# Designing an antibody Fv against a protein from uncultured bacterium plasmid pRGI00460

Target, from uncultured bacterium plasmid pRGI00460: MDVVIRDAKTIEEFKNRRADMEQRATHYYETHRAACEDWRDGEPSRALYSWDGSFIVEYTSGRWWHYRDTSSGVEWY

Starting Fv, with heavy (H:) and light (L:) chains each numbered sequentially: VH: QVQLVQSGAEVKKPGSSVKVSCKASGGSFSDYVIGWVRQAPGQGLEWMGVIDALIDKADYPQRFQGRVTITADESTATAYMELRSLRSDDTAVYYCARIIILYLNAGYFAYWGQGTLVTVSS VL: DIQMTQSPSSLSASVGDRVTITCRASDMIDSYLNWYQHKPGEAPKLLIYSSSNLHTGVPSRFSGSGSGTDFTLTINNLQPEDFATYYCQQNSNKTISFGGGTKVEIK

Predicted structure:
């Protein structure tokens, strides 16, 4: 899984952000897939933050989704 | 360092279309998120849409949905905004701007083009 | 759509004054609010991002505060170059919107 990291100033900061984003992408993937009866998007291939503060996970299918944490759980769109 | 250079001023008739270009230099264009903002005479700033060049995805406000198309051409490092069915109240200065996306946050308009005056008159 | 209401729409001030501009969102936007300075004939310039963070190169006499729906831009010790129009801007929930602007004029 590729991770798009912008504005990291040090190697340590880059590594920490990569680890966090990979973990977050995995969490959103598992949550979303578990809510679907027939998951067809494959596995996470790329992750990045969007301009509106949502988190994007792109899948091996070529499909991507926005994810956001809410008080009632994970939302995607 | 990062520079956005827009196409020149245009004079258009009502009912026609305009396509404003925004050429980026510096950095990798595929990492760019380009927003479009206009200002009509005596008015405030108005968001028209945004494109994430990395995922080739554009988003628009409801009031422009169907009239605006924003695209990006990675080979020329150029974003475009096309506004169709022009009316006289579309007369404005049109800006492109790079949105910087913050870690664990939303983005902001960091680098702005010089603006393109589009005049719509009969 | 999230509407941003700025007040005042204009104000007159003297060099050295303290100026306060407010921006209210029609719905919760957390801290996803930015402030811009715009002078005639120039492109807008970022001052404050995410409610309270000063952008690189912006003088410390500018400050921002607020969260949720109510936000404030403060300019301490107003300088001649600060006479401009100021805009708040939110980018939350797949939308971007600007306030109507506050014109700061020489008294």
């Amino acid at each position: 899984m590729d991770v798009v990291i912008r504005d990291a100033k040090t190697i340590e900061e880059f590594k920490n952000r990569r680890a966090d984003m990979e973990q977050r992408a995995t969490h959103y993937y598992e949550t979303h897939r578990a809510a679907c009866e027939d998951w067809r998007d494959g596995e996470p291939s790329r992750a990045l933050y969007s301009w509106d503060g949502s988190f994007i996970v792109e899948y091996t299918s070529g499909r991507w989704w926005h994810y956001r944490d809410t008080s009632s759980g994970v939302e995607w769109y | 360092q990062v520079q956005l250079v827009q196409s020149g001023a245009e004079v258009k008739k009502p009912g026609s279309s305009v396509k404003v270009s925004c050429k980026a230099s510096g950095g990798s264009f595929s990492d760019y998120v380009i927003g479009w903002v206009r200002q009509a005479p005596g008015q405030g700033l108005e968001w028209m849409g945004v494109i994430d060049a990395l995922i080739d995805k554009a988003d628009y406000p409801q009031r422009f949905q169907g009239r605006v198309t924003i695209t990006a051409d990675e080979s020329t490092a150029t974003a475009y905004m096309e506004l169709r069915s022009l009316r006289s109240d579309d007369t404005a200065v049109y800006y492109c701007a790079r949105i910087i996306i913050l870690y664990l946050n939303a983005g902001y308009f960091a680098y702005w083009g010089q603006g393109t005056l589009v005049t719509v008159s009969s | 759509d999230i509407q941003m209401t700025q007040s005042p729409s204009s104000l007159s001030a003297s060099v050295g004054d303290r100026v306060t501009i407010t921006c209210r969102a029609s719905d919760m936007i957390d801290s996803y609010l930015n402030w811009y300075q715009h002078k005639p004939g120039e492109a807008p310039k970022l001052l404050i991002y995410s409610s309270s963070n000063l952008h690189t190169g912006v003088p410390s006499r500018f400050s921002g505060s607020g969260s949720g729906t109510d936000f404030t831009l403060t300019i301490n010790n107003l300088q001649p170059e600060d006479f401009a129009t100021y805009y708040c801007q939110q980018n939350s929930n797949k939308t971007i919107s600007f306030g109507g602007g506050t014109k700061v004029e020489i008294k």

All structures and binding changes here are computed predictions, not laboratory measurements.

Mutant 1. H:I99R, in CDR-H3, is predicted to strengthen binding over the starting design. The isoleucine only grazes target Trp51, whereas the arginine lies against it and hydrogen-bonds to its backbone. H:Val33 loses its packing with the same tryptophan, but the longer reach and polar tip of arginine seem to outweigh that. This becomes the best design so far.

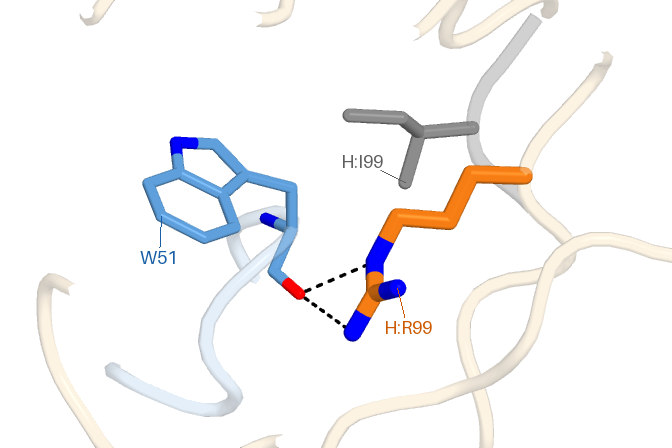
H:I99R beside target Trp51, with the old side chain gray, the new one orange and target residues blue. Throughout, dashed lines are the polar contacts of just the one model drawn; the discussion ignores those that don't recur across predictions.

Mutant 2. H:G107K, also in CDR-H3, is predicted to weaken binding greatly. The glycine has no stable target contact in the best design so far, yet with lysine the complex cannot be modelled reliably. A likely reason is that the loop needs glycine's small size or backbone flexibility here. The substitution is dropped.

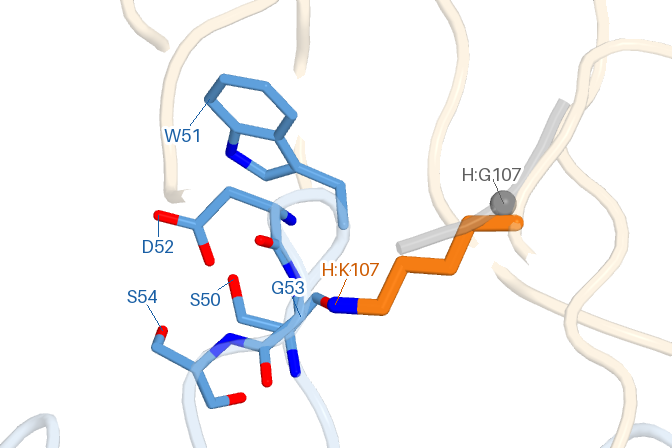
H:G107K, overlaid on the earlier design's pose, with target Ser50, Trp51, Asp52, Gly53 and Ser54.

Mutant 3. For H:A106G + L:T95Y, the prediction is weaker binding. In CDR-H3, H:Ala106 rests against target Asp52, while glycine only brushes Trp51, Asp52 and Gly53. Position L:95 in CDR-L3 stays at the fringe of target Trp51. H:Arg98 gains a salt bridge to target Asp7, which does not rescue the pair. The missing methyl group may matter, but either substitution could be responsible, and neither is kept.

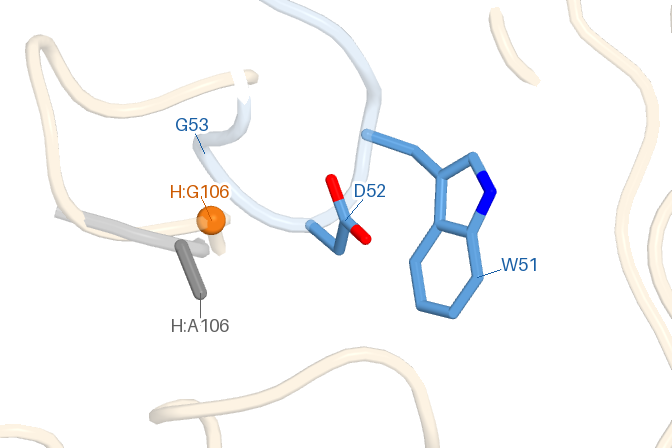
H:A106G with target Trp51, Asp52 and Gly53.

Mutant 4. H:D52E + L:unchanged aside, the heavy-chain pair H:D52E + H:L104F is predicted to weaken binding. In CDR-H2, H:Asp52 forms a salt bridge with target Arg6. Glutamate, one carbon longer, instead hydrogen-bonds to target Ser50 and touches Trp51. In CDR-H3, H:Phe104 is as marginal to target Tyr49 as the leucine was. The lost bridge is the more visible cost, suggesting that length matters as well as charge. Both are discarded.

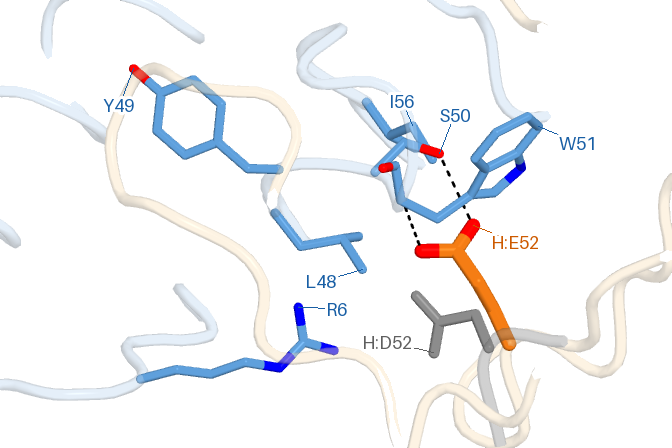
H:D52E with target Arg6, Leu48, Tyr49, Ser50, Trp51 and Ile56.

Mutant 5. H:I55L, in CDR-H2, leaves predicted binding about the same. Isoleucine skims target Arg46, Leu48, Ile56 and Trp64, while leucine settles against Leu48. The backbone of H:Asp31 also gains a hydrogen bond to target Arg6. This hydrophobic patch appears to accept either isomer, and H:Ile55 stays.

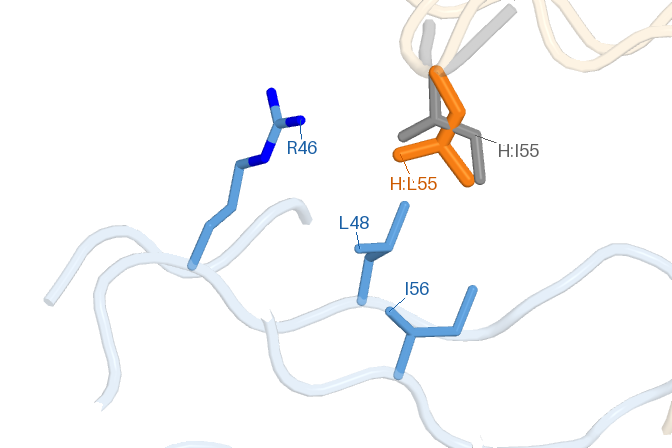
H:I55L with target Arg46, Leu48 and Ile56.

Mutant 6. H:Y103D + L:L33V is predicted to strengthen binding. In CDR-H3, H:Tyr103 lies against target Arg17, Met21 and Tyr49 and hydrogen-bonds to Asp20; aspartate keeps only the Tyr49 contact. Neither residue at L:33, in CDR-L1, engages the target. The gains appear elsewhere: H:Asp31 meets target Arg6, H:Ile100 meets target Asp7, and H:Arg98 forms a salt bridge with that aspartate. A smaller, acidic residue may sit better near target Arg17 and Arg24, though the pair's effects cannot be separated. Both are carried forward.

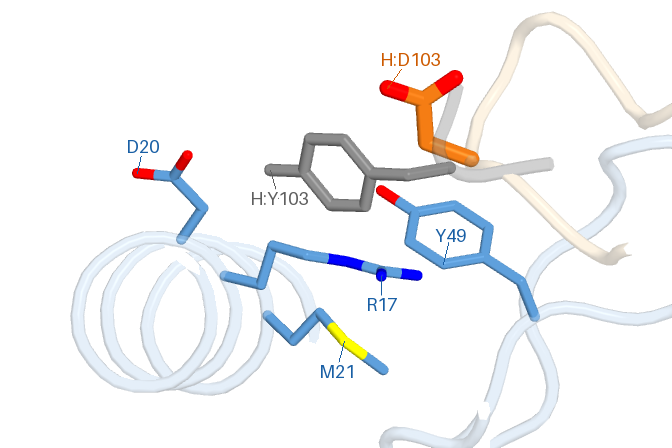
H:Y103D with target Arg17, Asp20, Met21 and Tyr49.

Mutant 7. H:G107K, now made in this background, is predicted to weaken binding sharply. Where glycine grazes target Trp51, lysine presses against target Asp52 and hydrogen-bonds to its backbone. However, the binder shifts, so H:Asp31 loses target Arg6 and H:Leu104 loses target Arg24 and Tyr49. Making room for the lysine apparently costs more than its new bond supplies. Glycine is retained.

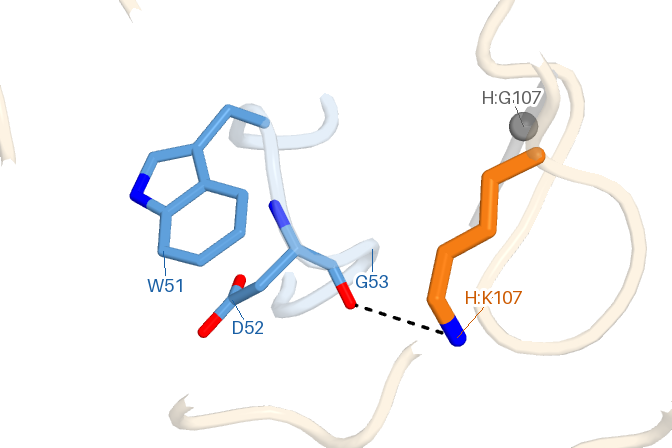
H:G107K with target Trp51, Asp52 and Gly53.

Mutant 8. With H:D52G + H:I101K, predicted binding is far weaker. Before the change, H:Asp52 pairs with target Arg6, and H:Ile101 in CDR-H3 nestles against target Tyr49, Ser50 and Trp51. Afterwards no dependable binding geometry emerges. Removing a salt bridge and putting a charge against aromatic rings could each be damaging, and both substitutions are rejected.

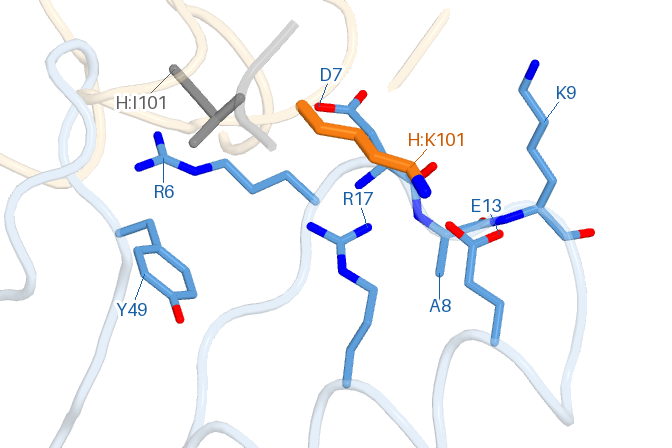
H:I101K, overlaid on the earlier design's pose, with target Arg6, Asp7, Ala8, Lys9, Glu13, Arg17 and Tyr49.

Mutant 9. H:R99Y + L:K94S makes little difference to predicted binding. Like arginine, H:Tyr99 lies against target Trp51 and hydrogen-bonds to its backbone, suggesting that reach and a donor matter more than charge. In CDR-L3, L:Lys94 touches target Tyr77 and bonds through its backbone to target Asp52; serine instead hydrogen-bonds to Asp52 and Arg68. H:Leu54 replaces H:Asp31 against target Arg6. The best design so far is unchanged.

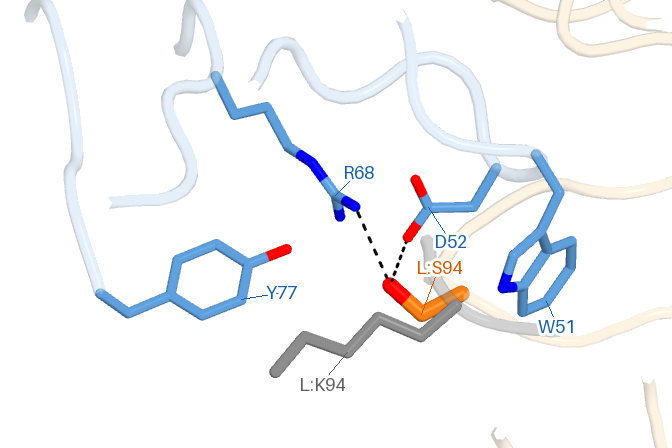
L:K94S with target Trp51, Asp52, Arg68 and Tyr77.

Mutant 10. H:R99I + H:L104I is predicted to weaken binding. Isoleucine at H:99 gives up the hydrogen bond and close contact with target Trp51, although L:Asn91 now bonds to that residue's backbone. H:Ile104 keeps leucine's contacts with target Arg24 and Tyr49, while H:Asp31 leaves target Arg6. Taken with mutant 1, this points to H:99 as the likelier cause. Neither substitution is kept.

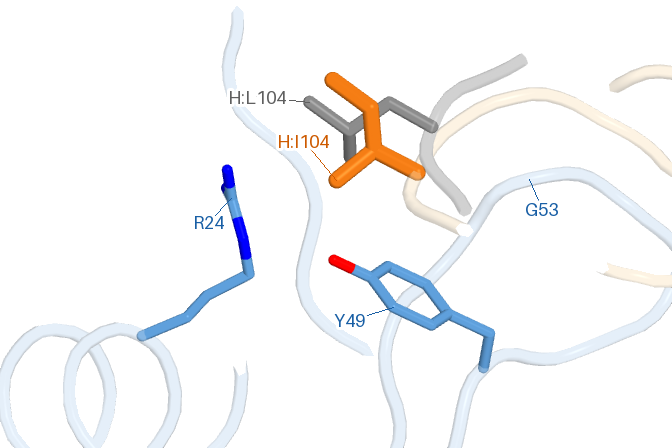
H:L104I with target Arg24, Tyr49 and Gly53.

Mutant 11. Stronger binding is predicted for H:D31L + H:R98K. In CDR-H1, H:Asp31 rests against target Arg6, whereas leucine only brushes Val4 and Arg6. In CDR-H3, H:Lys98 preserves the arginine's salt bridge to target Asp7. These contacts do not explain the gain, and neither substitution can be credited alone. Both enter the best design so far.

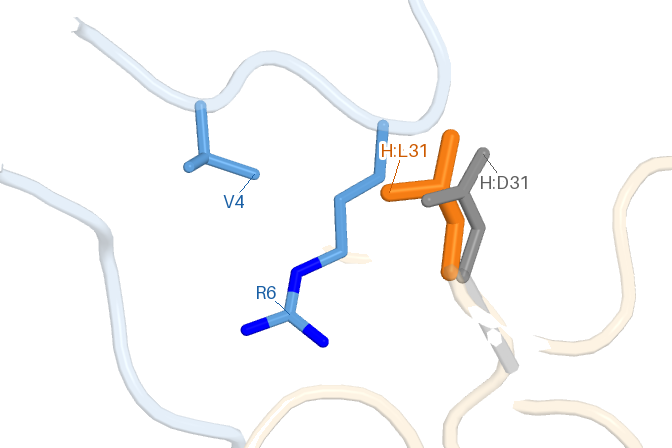
H:D31L with target Val4 and Arg6.

Mutant 12. H:Y32R + H:A106R is predicted to weaken binding. Position H:32 in CDR-H1 remains at the edge of target Arg6, but now brings a like charge near it. H:Arg106 loses alanine's contact with target Asp52 and forms no salt bridge in its place. Opposite charges evidently need suitable geometry to pair. Either change may contribute, and both are dropped.

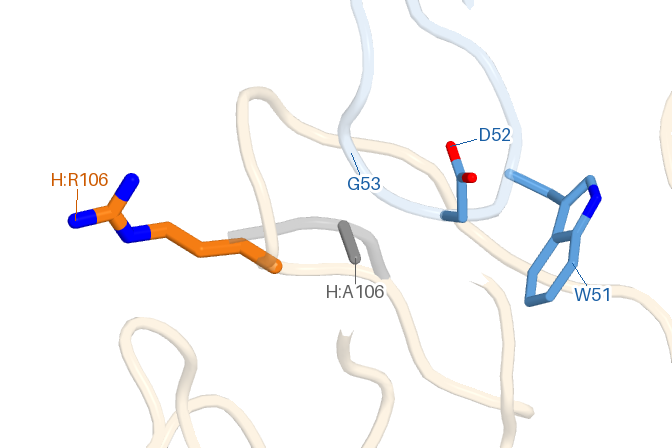
H:A106R with target Trp51, Asp52 and Gly53.

Mutant 13. Predicted binding is essentially unchanged by H:L102W + H:A106Q. In CDR-H3, H:Trp102 keeps leucine's backbone hydrogen bond to target Arg17 and adds packing against Asp7, Ala8 and Arg17. H:Gln106 leaves target Asp52 and just reaches Gly53. H:Asp103 forms salt bridges with target Arg17 and Arg24, and trades packing against Tyr49 for a hydrogen bond. The richer contacts bring no net benefit, perhaps because the substitutions offset each other. The pair is not adopted.

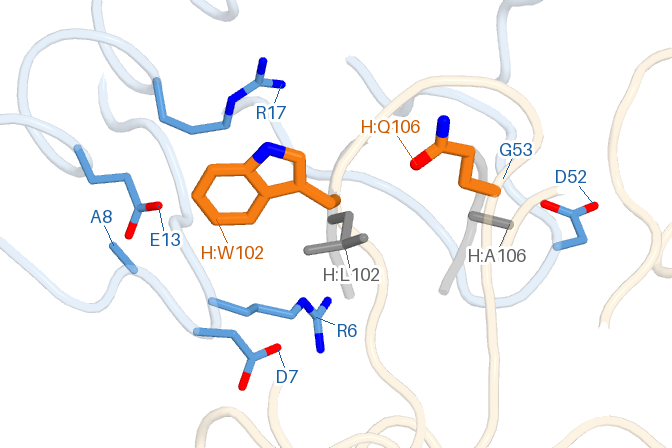
H:L102W + H:A106Q with target Arg6, Asp7, Ala8, Glu13, Arg17, Asp52 and Gly53.

Mutant 14. H:L102F has no clear effect on predicted binding. The backbone hydrogen bond to target Arg17 disappears, and the ring only skims Arg17 and Tyr49. In exchange, H:Ile101 contacts target Ser50, while H:Asp103 pairs with target Arg24 and hydrogen-bonds to Tyr49 rather than packing against it. The loop seems to have comparable alternative arrangements, and leucine stays.

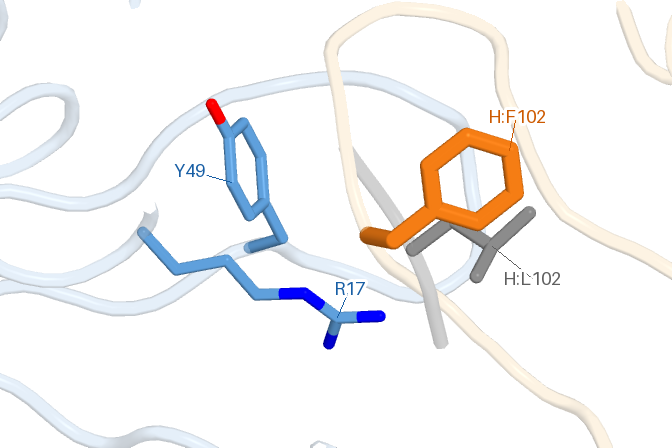
H:L102F with target Arg17 and Tyr49.

Mutant 15. H:Y32T + L:I96V is predicted to weaken binding. Threonine at H:32 is as peripheral to target Arg6 as tyrosine, and valine at L:96 in CDR-L3 still touches target Trp51. The contacts offer no clear explanation, though smaller side chains might cover the tryptophan less well or give the loops less support. Both are discarded.

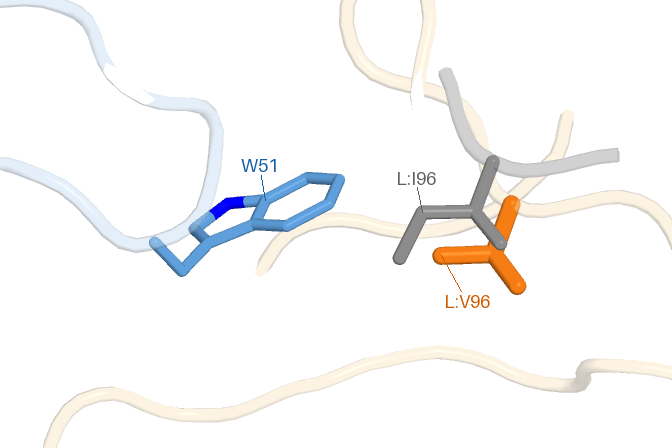
L:I96V with target Trp51.

Mutant 16. H:V33A + H:L54N is predicted to weaken binding severely. H:Val33 in CDR-H1 borders target Arg6 and Trp51, and H:Leu54 in CDR-H2 rests on target Val4. The mutant has no reliable modelled placement on the target. Both substitutions remove hydrophobic surface, a plausible cause, and neither is kept.

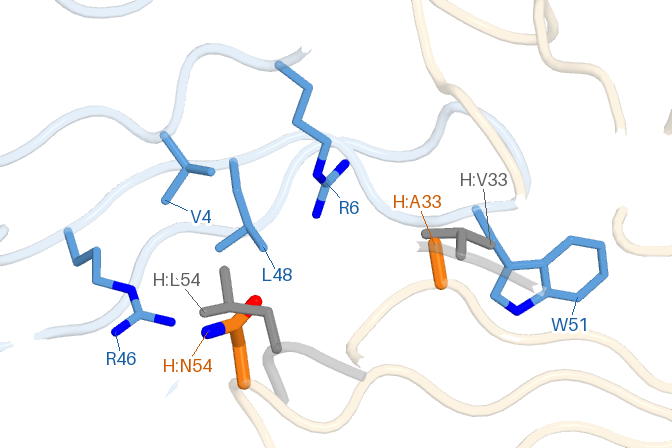
H:V33A + H:L54N with target Val4, Arg6, Arg46, Leu48 and Trp51.

The best design overall is mutant 11, carrying H:D31L + H:R98K + H:I99R + H:Y103D + L:L33V. It is predicted to bind far more strongly than the starting design, with moderate confidence in the modelled interface.

Final Fv: VH: QVQLVQSGAEVKKPGSSVKVSCKASGGSFSLYVIGWVRQAPGQGLEWMGVIDALIDKADYPQRFQGRVTITADESTATAYMELRSLRSDDTAVYYCAKRIILDLNAGYFAYWGQGTLVTVSS VL: DIQMTQSPSSLSASVGDRVTITCRASDMIDSYVNWYQHKPGEAPKLLIYSSSNLHTGVPSRFSGSGSGTDFTLTINNLQPEDFATYYCQQNSNKTISFGGGTKVEIK

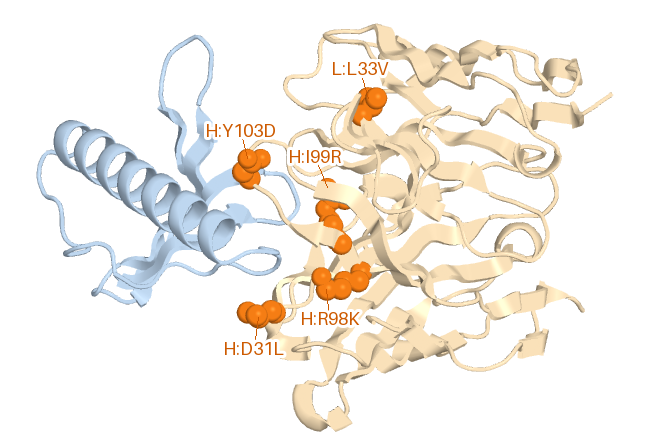
The final complex, with the target pale blue, the binder pale orange and side chains that differ from the start as orange spheres.

The predictions favor a binder built around target Trp51. H:Trp47, H:Val50, H:Ile101 and L:Ile96 give it hydrophobic neighbours, and H:Asp59 hydrogen-bonds to it. Position H:99 does best with a long side chain that donates a hydrogen bond to the tryptophan's backbone: arginine, or apparently tyrosine.

Near the target's N-terminus, the favored arrangement is aspartate at H:52 facing Arg6, a positive residue at H:98 facing Asp7, and leucine at H:54 against Val4. Around target Arg17, Arg24 and Tyr49, it is aspartate at H:103 and leucine at H:104, with some tolerance for larger hydrophobic residues at H:102.

The clearest thing to avoid is lysine in place of H:Gly107. Evidence from paired substitutions also argues against charging H:101, changing H:Asp52, replacing H:Tyr32, putting glycine or arginine at H:106, and reducing hydrophobic bulk at H:33, H:54 or L:96. Extra contacts alone are a poor guide to predicted binding on this target.